Side-chain replacements in a minibinder against a YolD-like protein

The target is a YolD-like protein from Bacillaceae, or possibly one domain of it.

Target sequence: MNKNRVDYHLRDRVLLSTTIEHWDQYVASLRASDTVTIYKQEYIVNKINMVHDSQKIVLKVNIEPLKLK

Starting sequence of the minibinder: SNVVFEVTETIDVVYKGKRFRVSITIEVNENGKLKLSIDIEPLDEGVDEEEVFKALEEIGEIIGQKIDKVIRKVFSQ

The two are predicted to dock like this:
Amino acid sequence: MNKNRVDYHLRDRVLLSTTIEHWDQYVASLRASDTVTIYKQEYIVNKINMVHDSQKIVLKVNIEPLKLK
Amino acid sequence: SNVVFEVTETIDVVYKGKRFRVSITIEVNENGKLKLSIDIEPLDEGVDEEEVFKALEEIGEIIGQKIDKVIRKVFSQ
């Protein structure tokens, strides 16, 4: 059973929660990225925290909107 | 920076009687930086932004499966 998840947090809201099998490659991809685009909007990846509990690992990706000029 | 290549996977899903098109793209540029795009577009009328975000929250397993497929293509060649 794949128990690893990546949650994208925009302030107090979880915009997207995904279950990922290729964990190491996904984490490497996020670390190589400055931004992510979700629903046609670009967000700055603010910080990434790994949270463990007894049954799963959750990667919390804190994002904020990329402001237009 | 120029995009060297990109990989996209697309799937249509149904959530609460409405259809959504989900697209996952990874772009790789010349400097080795990646850009991950997760897009969802309602295919039926009468779907507001809040419903799109609720769909995103609830279909994460399907999105994750497509992200895994895109990542496999990016790194397995």
């Amino acid at each position: 059973m794949n128990k690893n998840r990546v949650d994208y947090h925009l302030r107090d809201r979880v915009l997207l929660s995904t279950t990922i099998e290729h964990w190491d490659q996904y984490v490497a991809s996020l670390r190589a990225s400055d931004t992510v685009t979700i629903y046609k909007q670009e967000y700055i990846v603010n910080k990434i925290n790994m949270v463990h509990d007894s049954q799963k690992i959750v990667l919390k990706v804190n994002i904020e909107p990329l402001k237009l000029k | 920076s120029n995009v060297v290549f990109e990989v996209t996977e697309t799937i249509d899903v149904v959530y609460k009687g409405k259809r959504f098109r989900v697209s996952i793209t990874i772009e790789v540029n010349e400097n080795g930086k990646l850009k991950l795009s997760i897009d969802i577009e309602p295919l039926d009328e009468g779907v507001d932004e809040e419903e799109v975000f609720k769909a995103l929250e609830e279909i994460g397993e399907i999105i994750g499966q497509k992200i895994d497929k895109v990542i496999r293509k990016v790194f397995s060649q």

All structures and binding effects described here are predicted by computation, and none has been measured in the laboratory.

1. The variant Ile38Val+Asp68Asn is expected to be a weaker binder than the starting design. Binder Ile38, in the third strand, forms backbone hydrogen bonds with target Thr37 and Tyr39, while its side chain meets target Tyr8 and Leu16. Asp68, in the binder's helix, hydrogen-bonds to the target loop at Glu21 and His22. The variant has no reliably modelled complex, so the loss cannot be assigned to either replacement, and the starting design remains the parent sequence.

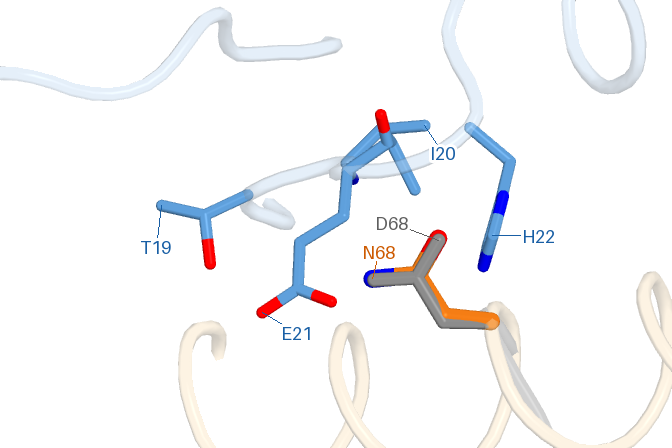
Asp68Asn beside target Thr19, Ile20, Glu21 and His22, with the old side chain in gray, the new one in orange and target residues in blue. Only one of the repeated predictions is pictured each time, with dashes for its possible hydrogen bonds; the text counts only contacts that most of the models share.

2. Ile40Tyr is also expected to weaken binding. In the parent sequence, this isoleucine of the binder's third strand rests against the target loop residue Tyr39. With tyrosine in its place, the prediction settles on no dependable arrangement of the two chains. The ring may be too large for a space that suits a branched aliphatic side chain.

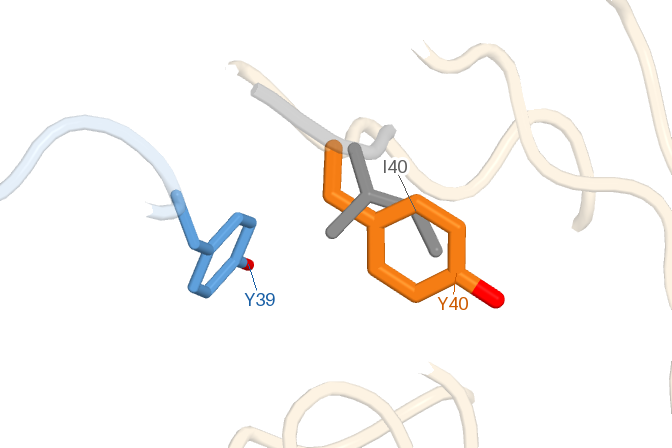
Ile40Tyr shown with target Tyr39.

3. With Arg72Asn, predicted binding stays about the same. Arginine at this position in the binder's helix only grazes target His22, and asparagine does likewise. Neither the length nor the positive charge of arginine appears to contribute much at this edge of the interface, and the parent sequence is kept.

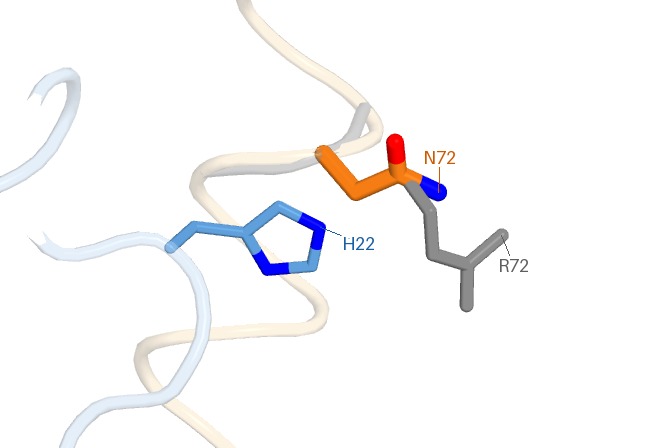
Arg72Asn shown with target His22.

4. Glu49Asp is expected to give a stronger binder. Glutamate at this position in the binder's helix lies against target Tyr39. Aspartate keeps that contact and adds a hydrogen bond to the same residue. Since both side chains carry the same charge, the gain probably comes from geometry: with one methylene group fewer, aspartate may hold its carboxylate at a better distance from the tyrosine. This variant becomes the parent sequence.

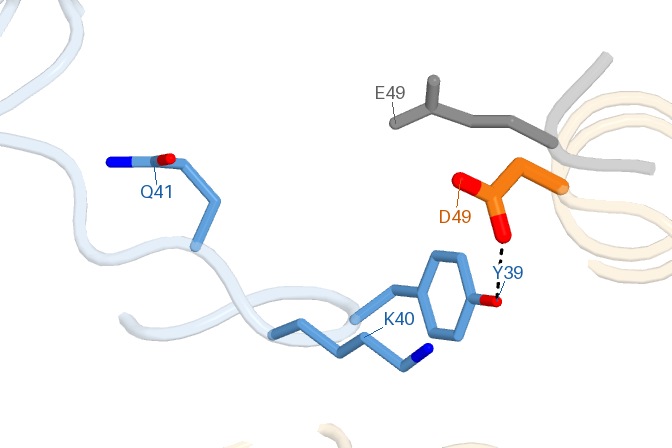
Glu49Asp shown with target Tyr39, Lys40 and Gln41.

5. A weaker binder is expected from Gly60Thr. The glycine lies in the binder's helix, where it passes close to the target strand at Ser17, Thr18 and Thr19 with only faint contact. Threonine makes firmer contact with Ser17, but binder Ile63 loses its contact with target Thr18. A plausible reading is that the added side chain props the helix away from the strand, costing more than it gains.

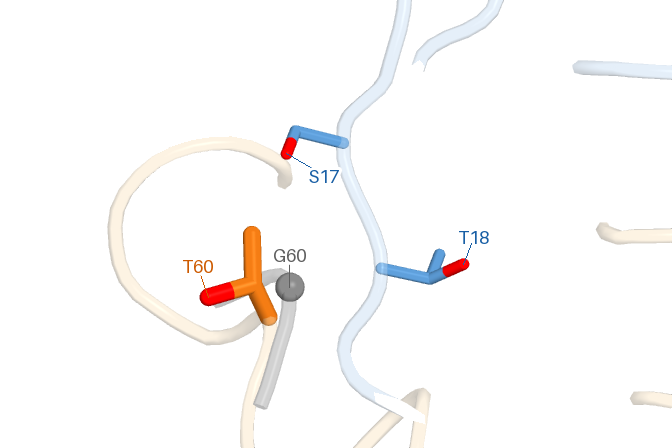
Gly60Thr shown with target Ser17 and Thr18.

6. Val52Arg is expected to be a much weaker binder than the parent sequence. Val52, in the binder's helix, is one of the side chains gathered around target Tyr39, along with Ile40, Asp49 and Phe53. The arginine variant yields no trustworthy model of the complex. A long, charged side chain is probably hard to accommodate where a small nonpolar one meets the aromatic ring.

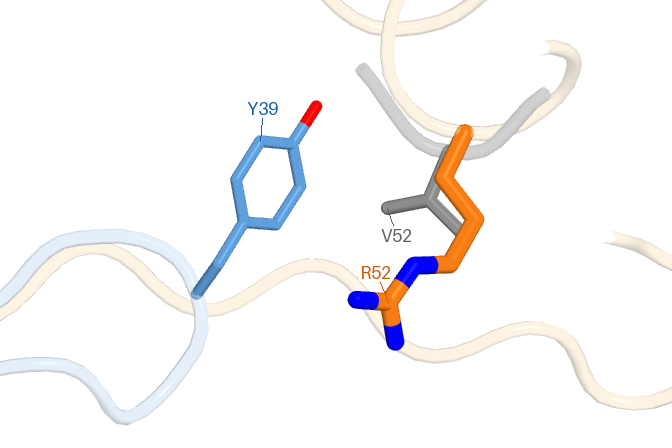
Val52Arg shown with target Tyr39.

7. Asp39Leu leaves the expected strength of binding essentially unchanged. In the binder's third strand, aspartate brushes target Thr37 and Lys40, whereas leucine brushes Thr37 and Tyr39. Elsewhere, binder Lys33 gains a contact with target Asp34, and binder Asp49 forms a salt bridge with target Lys40. These additions bring no net benefit, and the replacement is not carried forward.

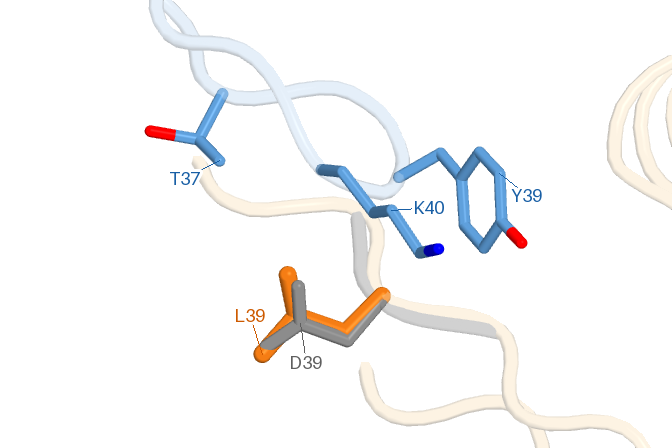
Asp39Leu shown with target Thr37, Tyr39 and Lys40.

8. For Ile63Phe, the expectation is a weaker binder. Isoleucine at this position in the binder's helix sits against Thr18 of the target strand, while phenylalanine hardly reaches that residue despite being larger. A rigid, flat ring seems to fit this surface less well than a branched side chain does, so extra hydrophobic bulk does not translate into extra contact.

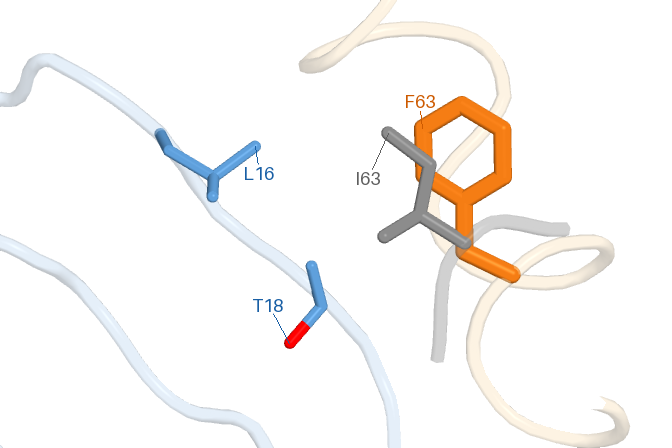
Ile63Phe shown with target Leu16 and Thr18.

9. The Leu34Phe variant is expected to be a stronger binder. Leucine, in the binder's third strand, lies against Ser29 and Ala32 of the target helix, and backbone hydrogen bonds link it to target Ala32 and Ser33. Phenylalanine keeps all these interactions, so no new partner explains the gain. Its broader ring may simply cover the small serine and alanine side chains more completely. The parent sequence now carries Leu34Phe together with Glu49Asp.

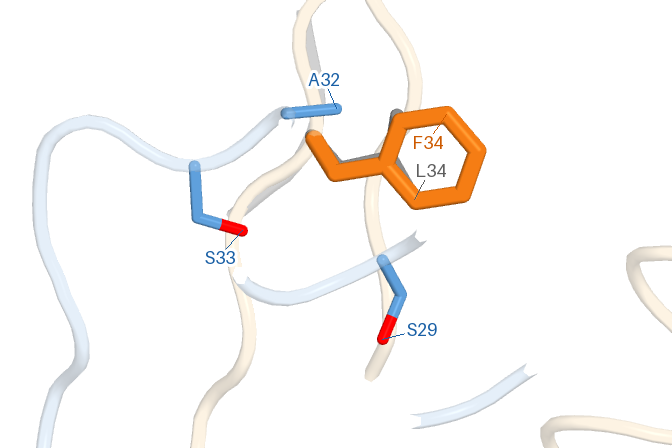
Leu34Phe shown with target Ser29, Ala32 and Ser33.

10. Phe20Tyr is expected to bind about as well as the parent sequence. The position belongs to the binder's second strand, and neither ring makes lasting contact with the target. The added hydroxyl group therefore has no evident partner across the interface, and phenylalanine is retained.

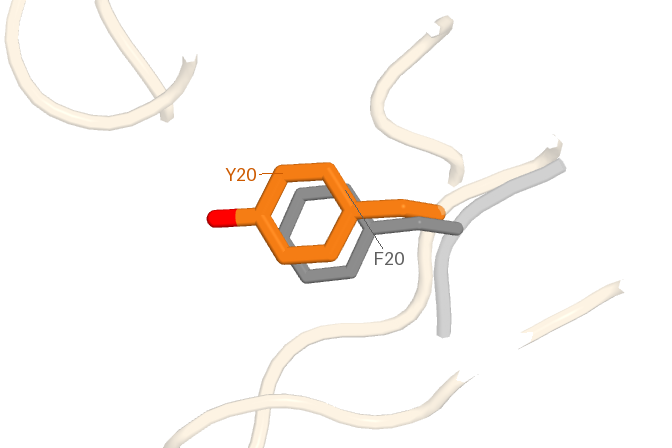
Phe20Tyr, with no target residue near enough to be drawn.

11. Phe53Tyr makes no appreciable difference to predicted binding. From the binder's helix, phenylalanine contacts target Leu15 and Tyr39. Tyrosine preserves both contacts and extends to target Arg13. The ring common to the two residues probably does the useful work, with the hydroxyl tolerated but adding little. The parent sequence stays as it is.

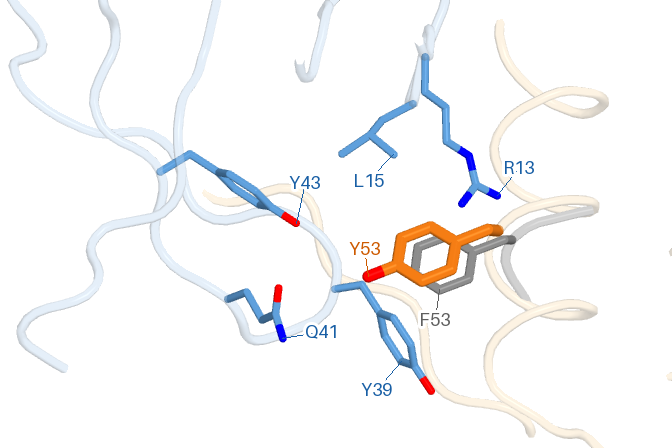
Phe53Tyr shown with target Arg13, Leu15, Tyr39, Gln41 and Tyr43.

12. Ile63Tyr is expected to be a weaker binder. In the current parent sequence, Ile63 of the binder's helix contacts target Leu16 and Thr18, and tyrosine reaches both as well. Further along the helix, however, binder Asp68 loses a hydrogen bond to target His22. Taken with Ile63Phe, this suggests that an aromatic ring fits poorly here and may disturb how the helix sits on the target.

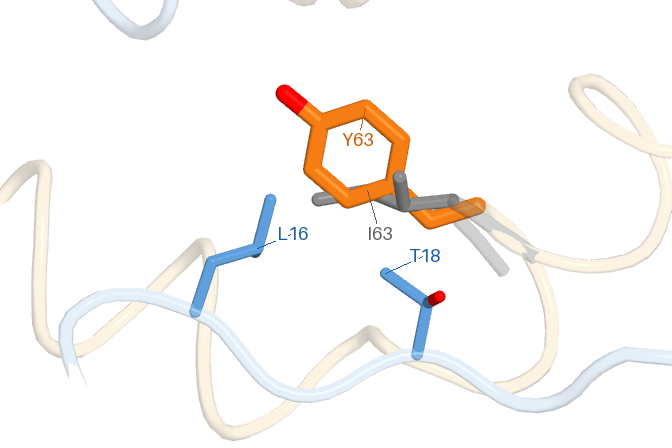
Ile63Tyr shown with target Leu16 and Thr18.

13. A far weaker binder is the expected result of Val52Tyr. The valine's contact with target Tyr39 gives way to a prediction in which the binder has no well-defined placement. Tyrosine is uncharged yet fares much as arginine does, so size is the likelier common cause. This part of the binder's helix appears to leave room for only a compact side chain.

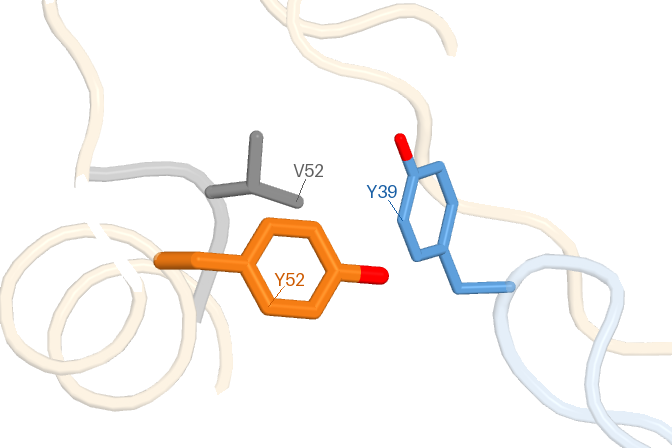
Val52Tyr shown with target Tyr39.

14. Asp49Asn is expected to be neither stronger nor weaker than the parent sequence to any notable degree. Asparagine, like aspartate, reaches from the binder's helix to lie against target Tyr39 and hydrogen-bond to it. The two residues are similar in length but differ in charge, which supports the inference that the advantage over glutamate comes from a short polar side chain. Aspartate is retained.

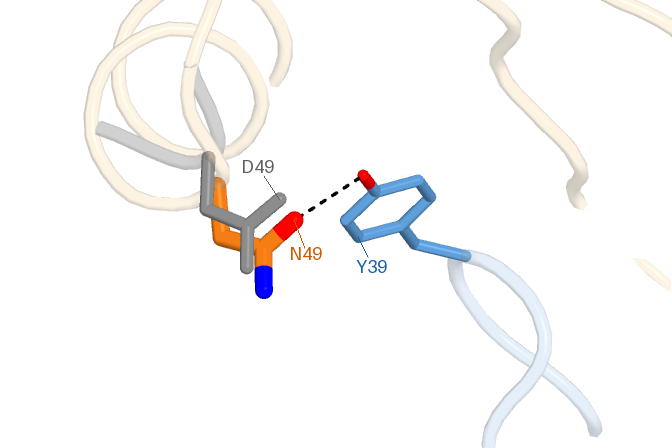
Asp49Asn shown with target Tyr39.

15. Gly60Leu is expected to weaken binding severely. Glycine lets the binder's helix lie close to target Ser17, Thr18 and Thr19, whereas with leucine no credible complex is obtained. The penalty is greater than that of the smaller threonine, as would follow if the helix and the target strand leave almost no space between them.

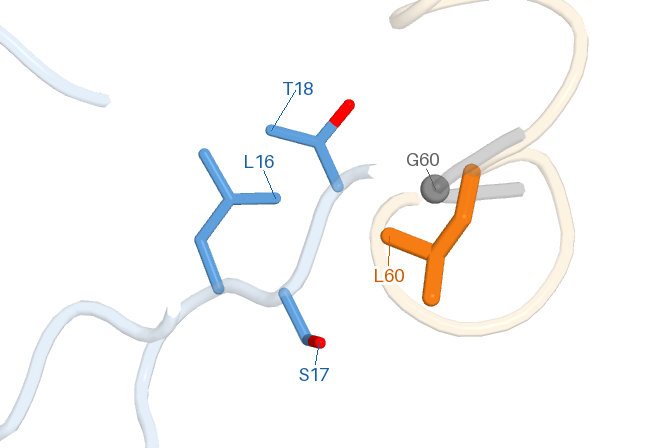
Gly60Leu shown with target Leu16, Ser17 and Thr18.

16. With Asp39His, a binder of similar strength is expected. Aspartate in the binder's third strand now makes only glancing contact with target Tyr39 and Lys40, and histidine is equally marginal beside Thr37 and Tyr39. As with leucine here, a salt bridge appears between binder Asp49 and target Lys40 without improving the outcome. The position seems indifferent to these quite different chemistries, and the parent sequence is unchanged.

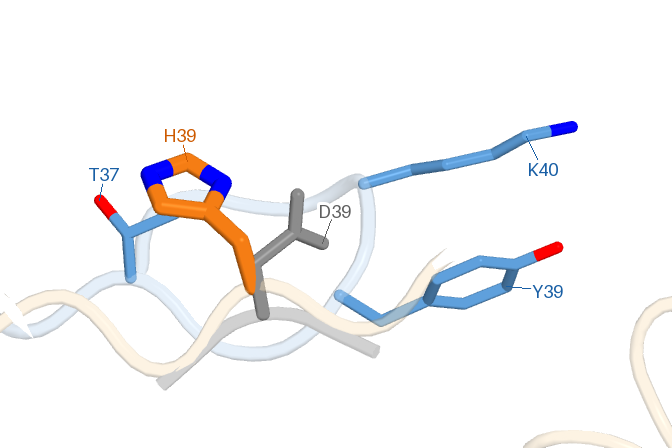
Asp39His shown with target Thr37, Tyr39 and Lys40.

17. Phe53Tyr+Asp68Gln is expected to be a stronger binder. Both positions lie in the binder's helix, and Tyr53 keeps the contacts of phenylalanine with target Leu15 and Tyr39. Asp68 hydrogen-bonds to His22 and to the backbone of Glu21 and His22 in the target loop, but holds its negative charge near that of Glu21. Neutral Gln68 gives up the separate bond to His22, keeps the backbone bonds, adds another to the backbone of target Thr19, and contacts target Tyr26 as well as Ile20 and Glu21. Binder Glu61 and Ile71 gain contacts with target Thr19 and Ser29, respectively, while the salt bridge from binder Lys35 to target Glu42 is lost. Because Phe53Tyr alone changes little in the same parent sequence, Asp68Gln is the likely source of the gain, although it is not tested alone. Its longer reach, its ability to donate hydrogen bonds and its lack of charge may all help. Both replacements enter the parent sequence.

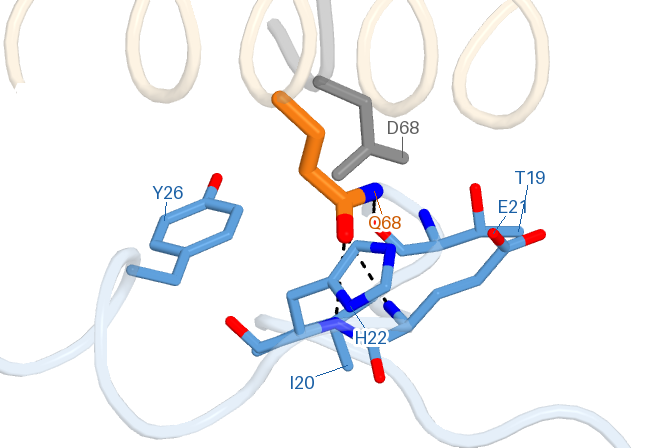
Asp68Gln shown with target Thr19, Ile20, Glu21, His22 and Tyr26.

18. The pair Ile24Val+Leu36Tyr is expected to give a much weaker binder. Position 24, in the binder's second strand, has no persistent target contact with either side chain. Leu36, in the third strand, contacts target Val36 and shares backbone hydrogen bonding with target Thr37. Tyrosine keeps these interactions and also reaches target Leu30, and the salt bridge from binder Lys35 to target Glu42 returns. The contacts thus do not explain the loss. The ring could crowd the interface, or valine could loosen the binder's own fold, but the two effects cannot be separated. Neither replacement is kept.

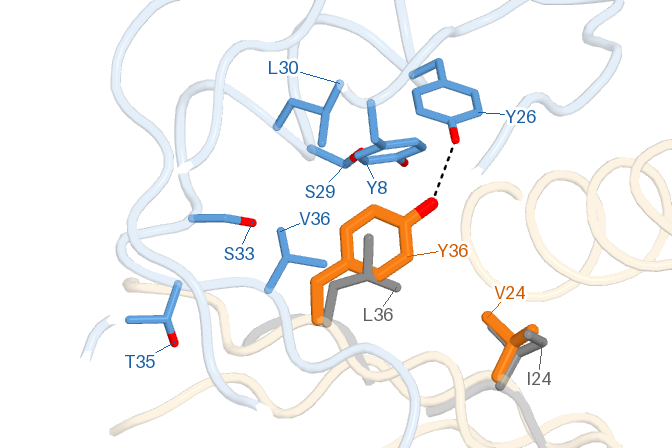
Leu36Tyr, from the Ile24Val+Leu36Tyr variant, shown with target Tyr8, Tyr26, Ser29, Leu30, Ser33, Thr35 and Val36.

The best design overall is variant 17, which differs from the start by Leu34Phe+Glu49Asp+Phe53Tyr+Asp68Gln. It is expected to be a far stronger binder than the starting design, and its interface is modelled with confidence.

Final sequence: SNVVFEVTETIDVVYKGKRFRVSITIEVNENGKFKLSIDIEPLDEGVDDEEVYKALEEIGEIIGQKIQKVIRKVFSQ

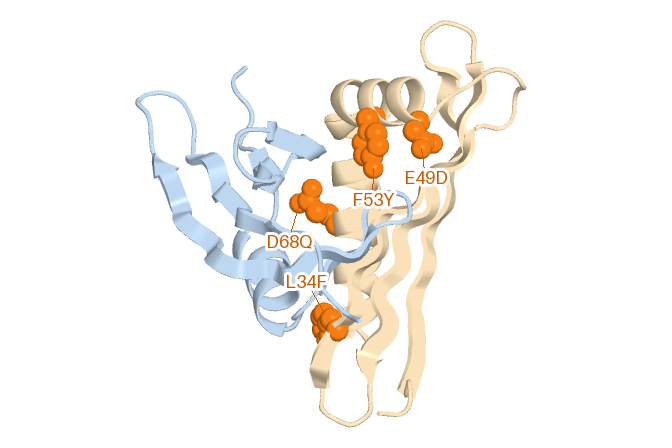
The whole final complex, with the target in pale blue, the binder in pale orange and the side chains that differ from the start as orange spheres.

For this target, the predictions favor a binder that pairs one strand with the target's backbone and lays a helix closely alongside. In the strand, binder positions 34, 36 and 38 supply backbone hydrogen bonds to target Ala32, Thr37 and Tyr39. Phenylalanine is preferred to leucine at 34, over target Ser29 and Ala32. Leu36 and Ile38 are the safer choices at their positions, although their alternatives appear only in paired replacements. Around target Tyr39, the favored binder residues are isoleucine at 40, a short hydrogen-bonding aspartate or asparagine at 49, a compact valine at 52, and phenylalanine or tyrosine at 53.

Along the binder's helix, the predictions favor glycine at 60 and isoleucine at 63 against the target strand, and probably glutamine at 68 to engage the target backbone from Thr19 to His22. Binder Ile67, Ile71 and Phe75 cover the target helix around Gln25 and Tyr26, while binder Lys33, Glu57 and Glu61 form salt bridges with target Asp34, Arg13 and Lys3, respectively; none of these binder residues is tested by replacement. Binder positions 20, 39 and 72 tolerate the changes tried but offer no predicted gain. The features to avoid are added bulk at binder positions 52 and 60 above all, aromatic rings at 40 and 63, and perhaps a negative charge beside target Glu21.